Q: What surface of the target does this binder cover?

A: The target is a MarR family DNA-binding transcriptional regulator from Bacillota. The binder, a nanobody, covers the end of one helix, the loop after it, and part of a second helix rich in glutamate and leucine. The structures are computed, and every effect comes from comparing predicted interfaces, with nothing measured.

Q: Here is the target sequence: MYKTLHHLLACTYSTFSKQVLANLFDSGLTSGQPKVLDYLKYHNGCVQKDIAAGCEIEASTVTSLLLRMEEGGLIERRMRKGNRRSLYVFLTDKGIKALEKVSEVFDELETLAFEGFSTEEKMDFLEKFFKIYGNLTKENK

And here is the starting nanobody: QLQLVESGGGLVQAGGSMRLSCAASRNHIILAMGWHRQAPGKQRELVAKIAGRRIKYADSVKGRFTISRDNTKNTVYLQMNSLKVEDTAVYYCAALLEENLKTYWGQGTQVTVSS

Co-folded model of the target and the binder:
Amino acid sequence: MYKTLHHLLACTYSTFSKQVLANLFDSGLTSGQPKVLDYLKYHNGCVQKDIAAGCEIEASTVTSLLLRMEEGGLIERRMRKGNRRSLYVFLTDKGIKALEKVSEVFDELETLAFEGFSTEEKMDFLEKFFKIYGNLTKENK
Amino acid sequence: QLQLVESGGGLVQAGGSMRLSCAASRNHIILAMGWHRQAPGKQRELVAKIAGRRIKYADSVKGRFTISRDNTKNTVYLQMNSLKVEDTAVYYCAALLEENLKTYWGQGTQVTVSS
């Protein structure tokens, strides 16, 4: 395995994402849905484009993804009075229960990922990794 | 499409043992496998699942049932010991196919535990 940043990012993200779905394979959730549920945990009632941005999903992909989630009863989409151009996205009761399962899987996988780290080592890594993210998001505005 | 073939079911006396097996078609990469069951008039429920190195059991079967997997044969097994009448159900195999990230289900095999 190559120990470059770009290789480790690609491999870690791919592996983590597959393990999330594998641990939820009997839940009825499909690819992309756990990430949206996790985003809505703290952004319930946001507009659809916020989900695209926050989850780093292309606008066309998020539209089809949310349609499938609504058809599955996980979310509801509503227009607000006076704003017919934006759909606001809310978790249903079924969506909240699904999010609870997703959160449990995320917590378990993160615990596994940091096996062998002290609490201090974990926090230090996350702080440095967040700095890397910050550096990559500094662009011409 | 992925086909799953369950085998090993049948009739057994309470306190007995039984082993179920489920084979997935060759030449597929399977990310997770597991067993669910459905008793008459009840909802289908998880029995056991295995995803990579992680194994989960329903509380009702912990200590009595053991799930295992042979990746070279794409086959999952359920060893059921100390069987109870309450374990009577149709047992379904399930598998997650890597290629399309979809879950496939077997046709089910009947397990009947007589008192």

How do they meet?

A: With each chain numbered sequentially, without antibody numbering, binder residues A32, K49, A94, L96 and T103 surround target F25 in the loop. Binder H36 and K49 hold the neighbouring target D26. CDR3 reaches target K18 on the first helix, and CDR2 reaches across to the second.

Q: Taking that as the working design, what does the first step, R54I, do?

A: Binder R54, in CDR2, hydrogen-bonds to target N23 and lies against E108, forming a salt bridge. The mutant is predicted to bind more tightly and becomes the working design. I54 touches target N23, E108 and L109, while binder K56 gains a salt bridge to E108. Isoleucine probably adds nonpolar contact while the lysine takes over the charge pairing.

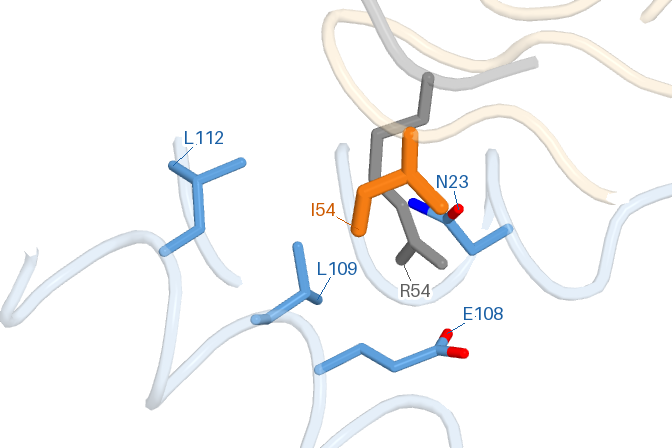
R54I beside target N23, E108, L109 and L112, with the old side chain gray, the new one orange and target residues blue. In every panel, a dashed line is a polar contact in that particular model; the text follows the consensus of the predictions, so the two can differ.

Q: What about A51N with I54L?

A: In CDR2, A51 rests against target A22 and N23, and I54 against N23, E108 and L109. The pair is predicted to bind more weakly and is dropped. N51 hydrogen-bonds to target Q19, and L54 touches only L112. Losing the earlier packing may be the cost, though either mutation could be responsible.

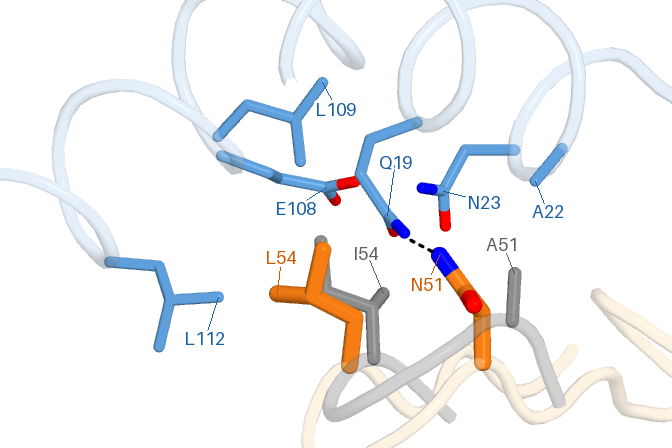
A51N and I54L with target Q19, A22, N23, E108, L109 and L112.

Q: How does R53Y fare?

A: R53, also in CDR2, leans on target L112 and forms a salt bridge with E115. With tyrosine, the design is predicted to bind more weakly, so arginine stays. Y53 keeps the L112 contact but loses the salt bridge, suggesting that positive charge matters here.

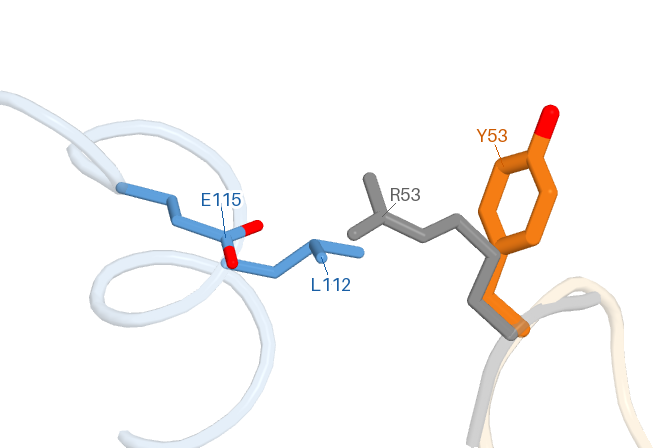
R53Y with target L112 and E115.

Q: And A51R together with R53Y?

A: A51 sits against target A22 and N23, and R53 meets L112 and E115. This variant is predicted to bind far more weakly and is set aside. It has no reliable modelled position on the target. Since R53Y alone costs less, arginine at 51 likely adds harm, perhaps by crowding a space suited to alanine.

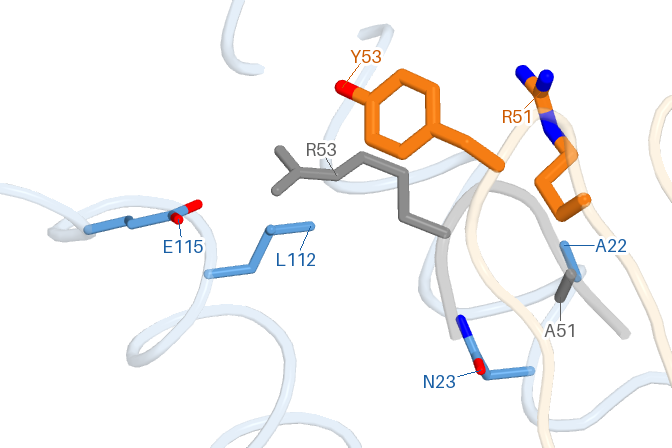
A51R and R53Y with target A22, N23, L112 and E115.

Q: What happens with I30P and L96F?

A: I30, in CDR1, makes no lasting contact, while L96, in CDR3, touches target A22 and F25. The result is predicted to bind more tightly, and both mutations enter the working design. F96 keeps those contacts and adds target L21, while P30 finds no regular partner. Binder L31, H36 and E98 gain packing against target A22, F25 and K18 respectively, although A51 loses target A22 and I54 loses N23. The larger ring plausibly covers the nonpolar patch better, but this step does not separate the two mutations.

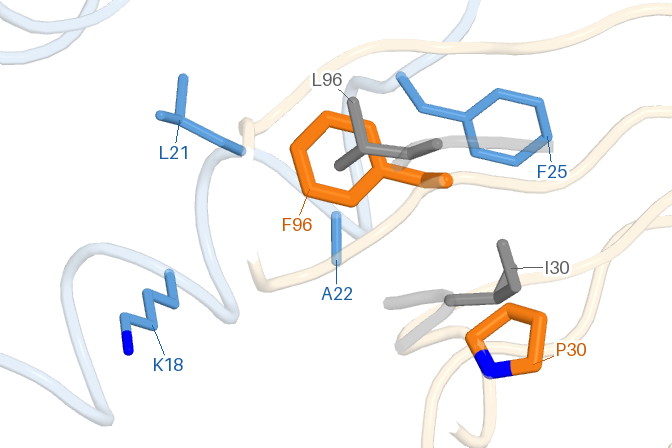
L96F and I30P with target K18, L21, A22 and F25.

Q: What does R53K do?

A: R53 still contacts target L112 and pairs with E115. The lysine version is predicted to bind about as tightly, and the working design keeps arginine. K53 makes both interactions, which supports the idea that either long, positive side chain serves.

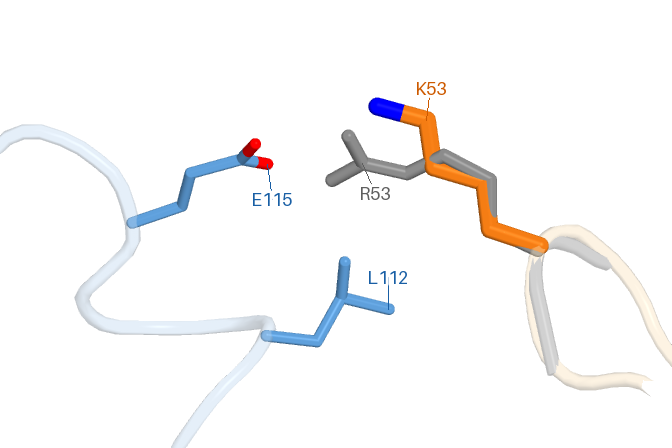
R53K with target L112 and E115.

Q: And H28F?

A: H28, in CDR1, has no consistent contact with the target. Predicted binding is essentially unchanged, so histidine stays. F28 has none either, which probably explains the indifference. Elsewhere, binder A51 replaces L31 against target A22, and binder E98 loses its packing on target K18.

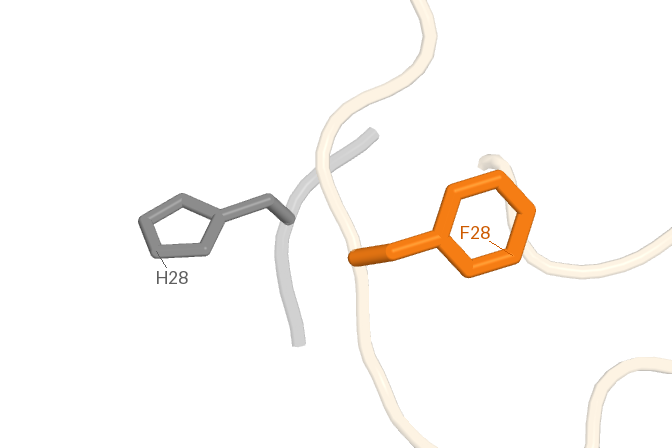
H28F, with no target residue near enough to be drawn.

Q: The next step combines I54R, F96L and T103P. What follows?

A: I54 lies on target E108, L109 and L112, and F96 on L21, A22 and F25. T103, in CDR3, touches target F25 and hydrogen-bonds to its backbone. The combination is predicted to bind far more weakly and is rejected. No dependable arrangement of the complex emerges. The starting design docks with both R54 and L96, so suspicion falls on proline distorting the CDR3 backbone, although its effect is not isolated.

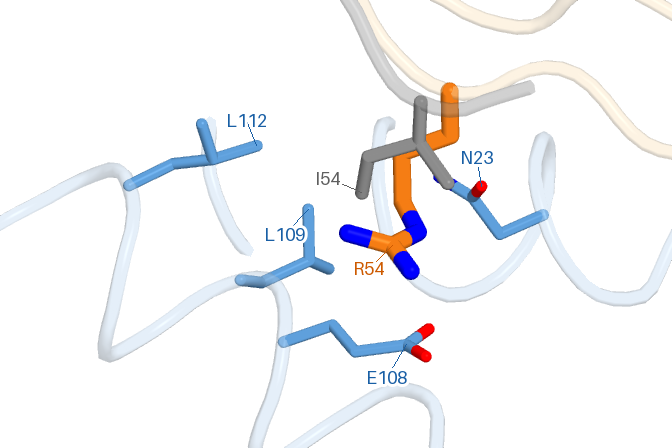
I54R with target N23, E108, L109 and L112.

Q: What about G34W, K49H and A51S?

A: G34, in CDR1, only grazes target F25. K49, in CDR2, hydrogen-bonds to the backbone of target N23, lies against F25 and D26, and forms a salt bridge with D26. A51 touches target N23. This design is predicted to bind much more weakly and is not kept. Its placement is too uncertain to give contacts. Tryptophan may crowd F25, and histidine probably lacks the reach and charge to replace lysine, but the individual costs are unknown.

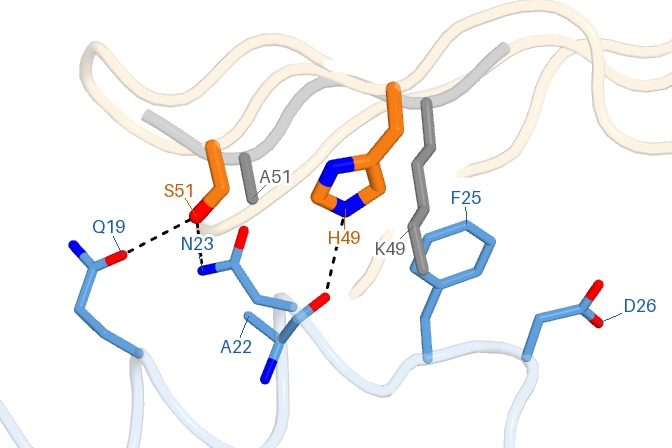
K49H and A51S with target Q19, A22, N23, F25 and D26.

Q: How do H28Y, P30L and F96L fare?

A: Neither H28 nor P30 holds onto the target, whereas F96 covers target L21, A22 and F25. The variant is predicted to bind more weakly, leaving the working design as it is. Y28 and L30 make no stable contacts, and L96 misses L21. The surrounding contact changes that came with I30P and L96F also reverse. That points to the missing ring, without excluding the CDR1 mutations.

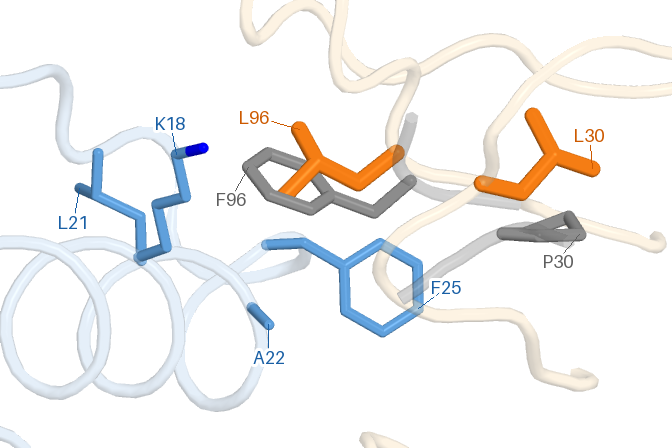
F96L and P30L with target K18, L21, A22 and F25.

Q: And A51L, I54H and E98W?

A: A51 touches target N23, and I54 touches E108, L109 and L112. E98, in CDR3, rests against target K18 and forms a salt bridge with it. The triple mutant is predicted to bind far more weakly and is discarded. It cannot be placed with confidence, so contacts offer no explanation. Crowding at 51, poorer packing at 54 and lost charge at 98 are all possible.

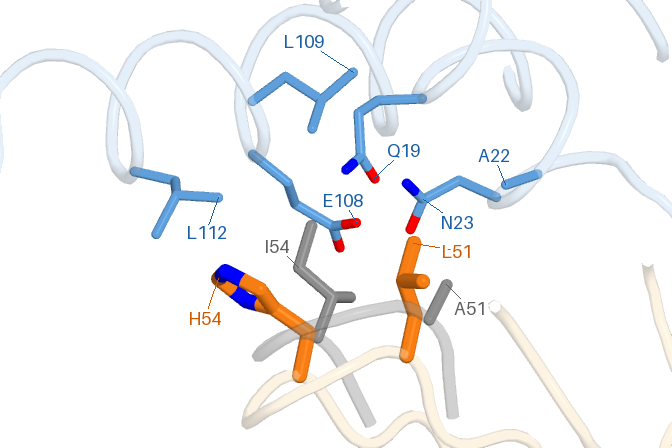
I54H and A51L with target Q19, A22, N23, E108, L109 and L112.

Q: What does K56H with E98W do?

A: K56, in CDR2, forms salt bridges with target E104 and E108, and E98 forms one with target K18. This pair is predicted to bind more weakly, so neither is adopted. H56 touches and hydrogen-bonds to E108, and W98 lies against target K18 and L21. The new contacts apparently fail to repay the salt bridges lost at the two positions.

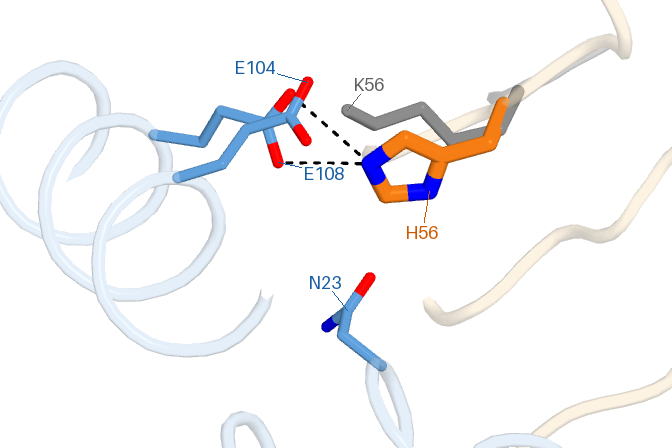
K56H with target N23, E104 and E108.

Q: What about I54N with F96H?

A: I54 covers target E108, L109 and L112, and F96 covers L21, A22 and F25. The mutant is predicted to bind much more weakly, and the working design stands. N54 hydrogen-bonds to target N23 and E108 and touches N23 and L112, but loses L109. H96 keeps A22 and F25 but loses L21. Polar groups are costly to take out of water, so they probably suit these leucine-bearing patches poorly, even with added hydrogen bonds.

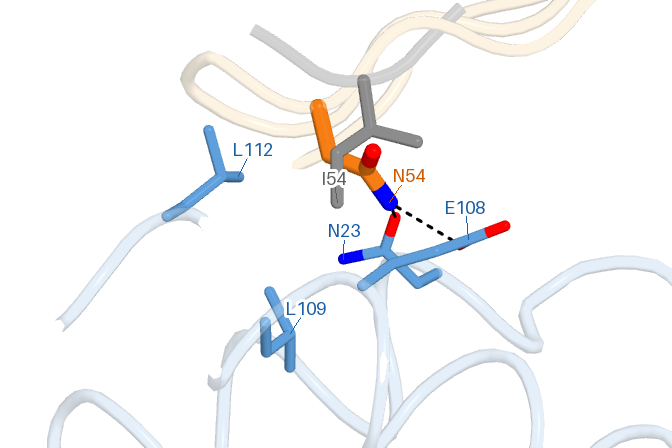
I54N with target N23, E108, L109 and L112.

Q: What happens with P30I, E98D and E99S?

A: P30 and the CDR3 residue E99 have no regular partners, while E98 packs and pairs with target K18. This design is predicted to bind more tightly, and all three mutations carry forward. D98 keeps the salt bridge without the packing, I30 and S99 make no lasting contact, and binder I54 regains target N23. These contacts do not clearly explain the gain, and no single mutation can take the credit.

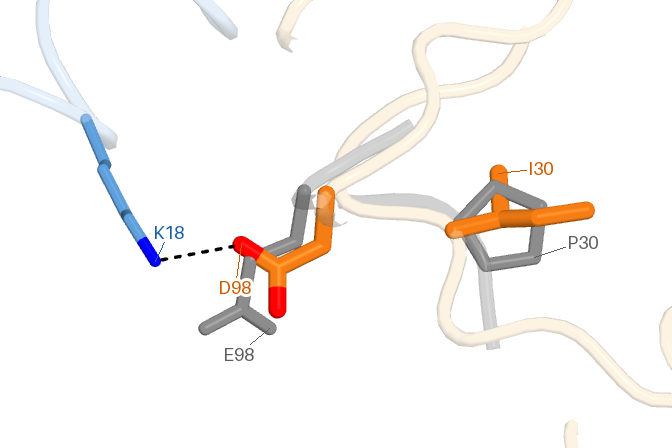
E98D and P30I with target K18.

Q: And A32Y with F96I?

A: A32, in CDR1, touches target A22 and F25, and F96 touches both plus L21. The pair is predicted to bind far more weakly and is dropped. Y32 and I96 each contact A22 and F25, but neither reaches L21. Binder H36 lets go of target D26, and K49 comes off F25, although binder W105 gains F25 and R53 gains target L112. The bulky tyrosine may shift the binder against the loop, compounding the loss of the ring at 96.

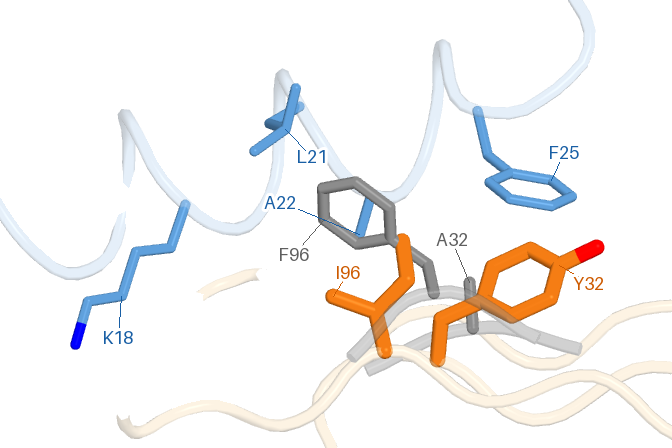
F96I and A32Y with target K18, L21, A22 and F25.

Q: What does T103V do?

A: T103 lies against target F25 and hydrogen-bonds to its backbone. With valine, the design is predicted to bind about equally well, and threonine stays. The similarly shaped V103 keeps the packing without the hydrogen bond, suggesting that shape matters more here than the hydroxyl.

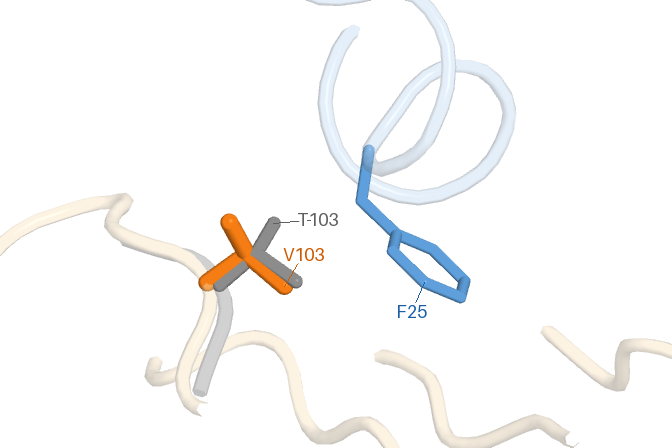
T103V with target F25.

Q: Which design comes out best overall?

A: It is the working design carrying R54I, L96F, E98D and E99S, with position 30 back at isoleucine. It is predicted to bind far more tightly than the start, with moderate confidence in its modelled interface. Its sequence is: QLQLVESGGGLVQAGGSMRLSCAASRNHIILAMGWHRQAPGKQRELVAKIAGRIIKYADSVKGRFTISRDNTKNTVYLQMNSLKVEDTAVYYCAAFLDSNLKTYWGQGTQVTVSS

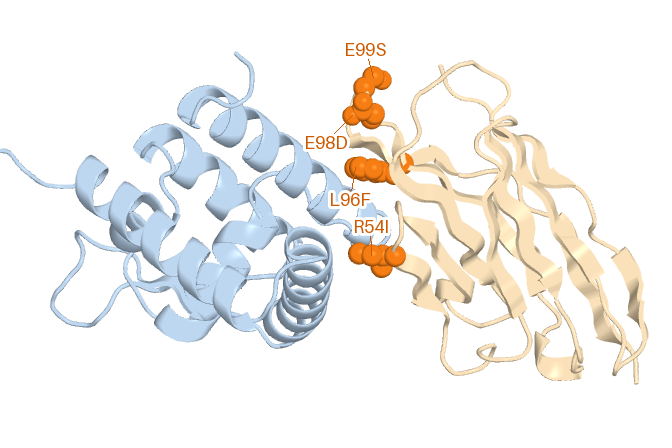
The whole final complex, with the target pale blue, the binder pale orange and side chains that differ from the start as orange spheres.

Q: So what does this target want from a binder?

A: The predictions favor two nonpolar contacts flanked by complementary charges. Phenylalanine at binder position 96 covers target L21, A22 and F25, supported by small residues at 32 and 94 and threonine or valine at 103. Isoleucine at 54 meets target L109 and L112.

Around these, they favor arginine or lysine at 53 for target E115, lysine at 56 for target E104 and E108, binder K49 and H36 for target D26, and an acidic residue at 98 for target K18.

They disfavor removing those charges, putting polar side chains at 54 and 96, adding bulk at 32, 34 or 51, and placing proline at 103. Most of those cautions come from combined mutations, so they are less certain for any one position.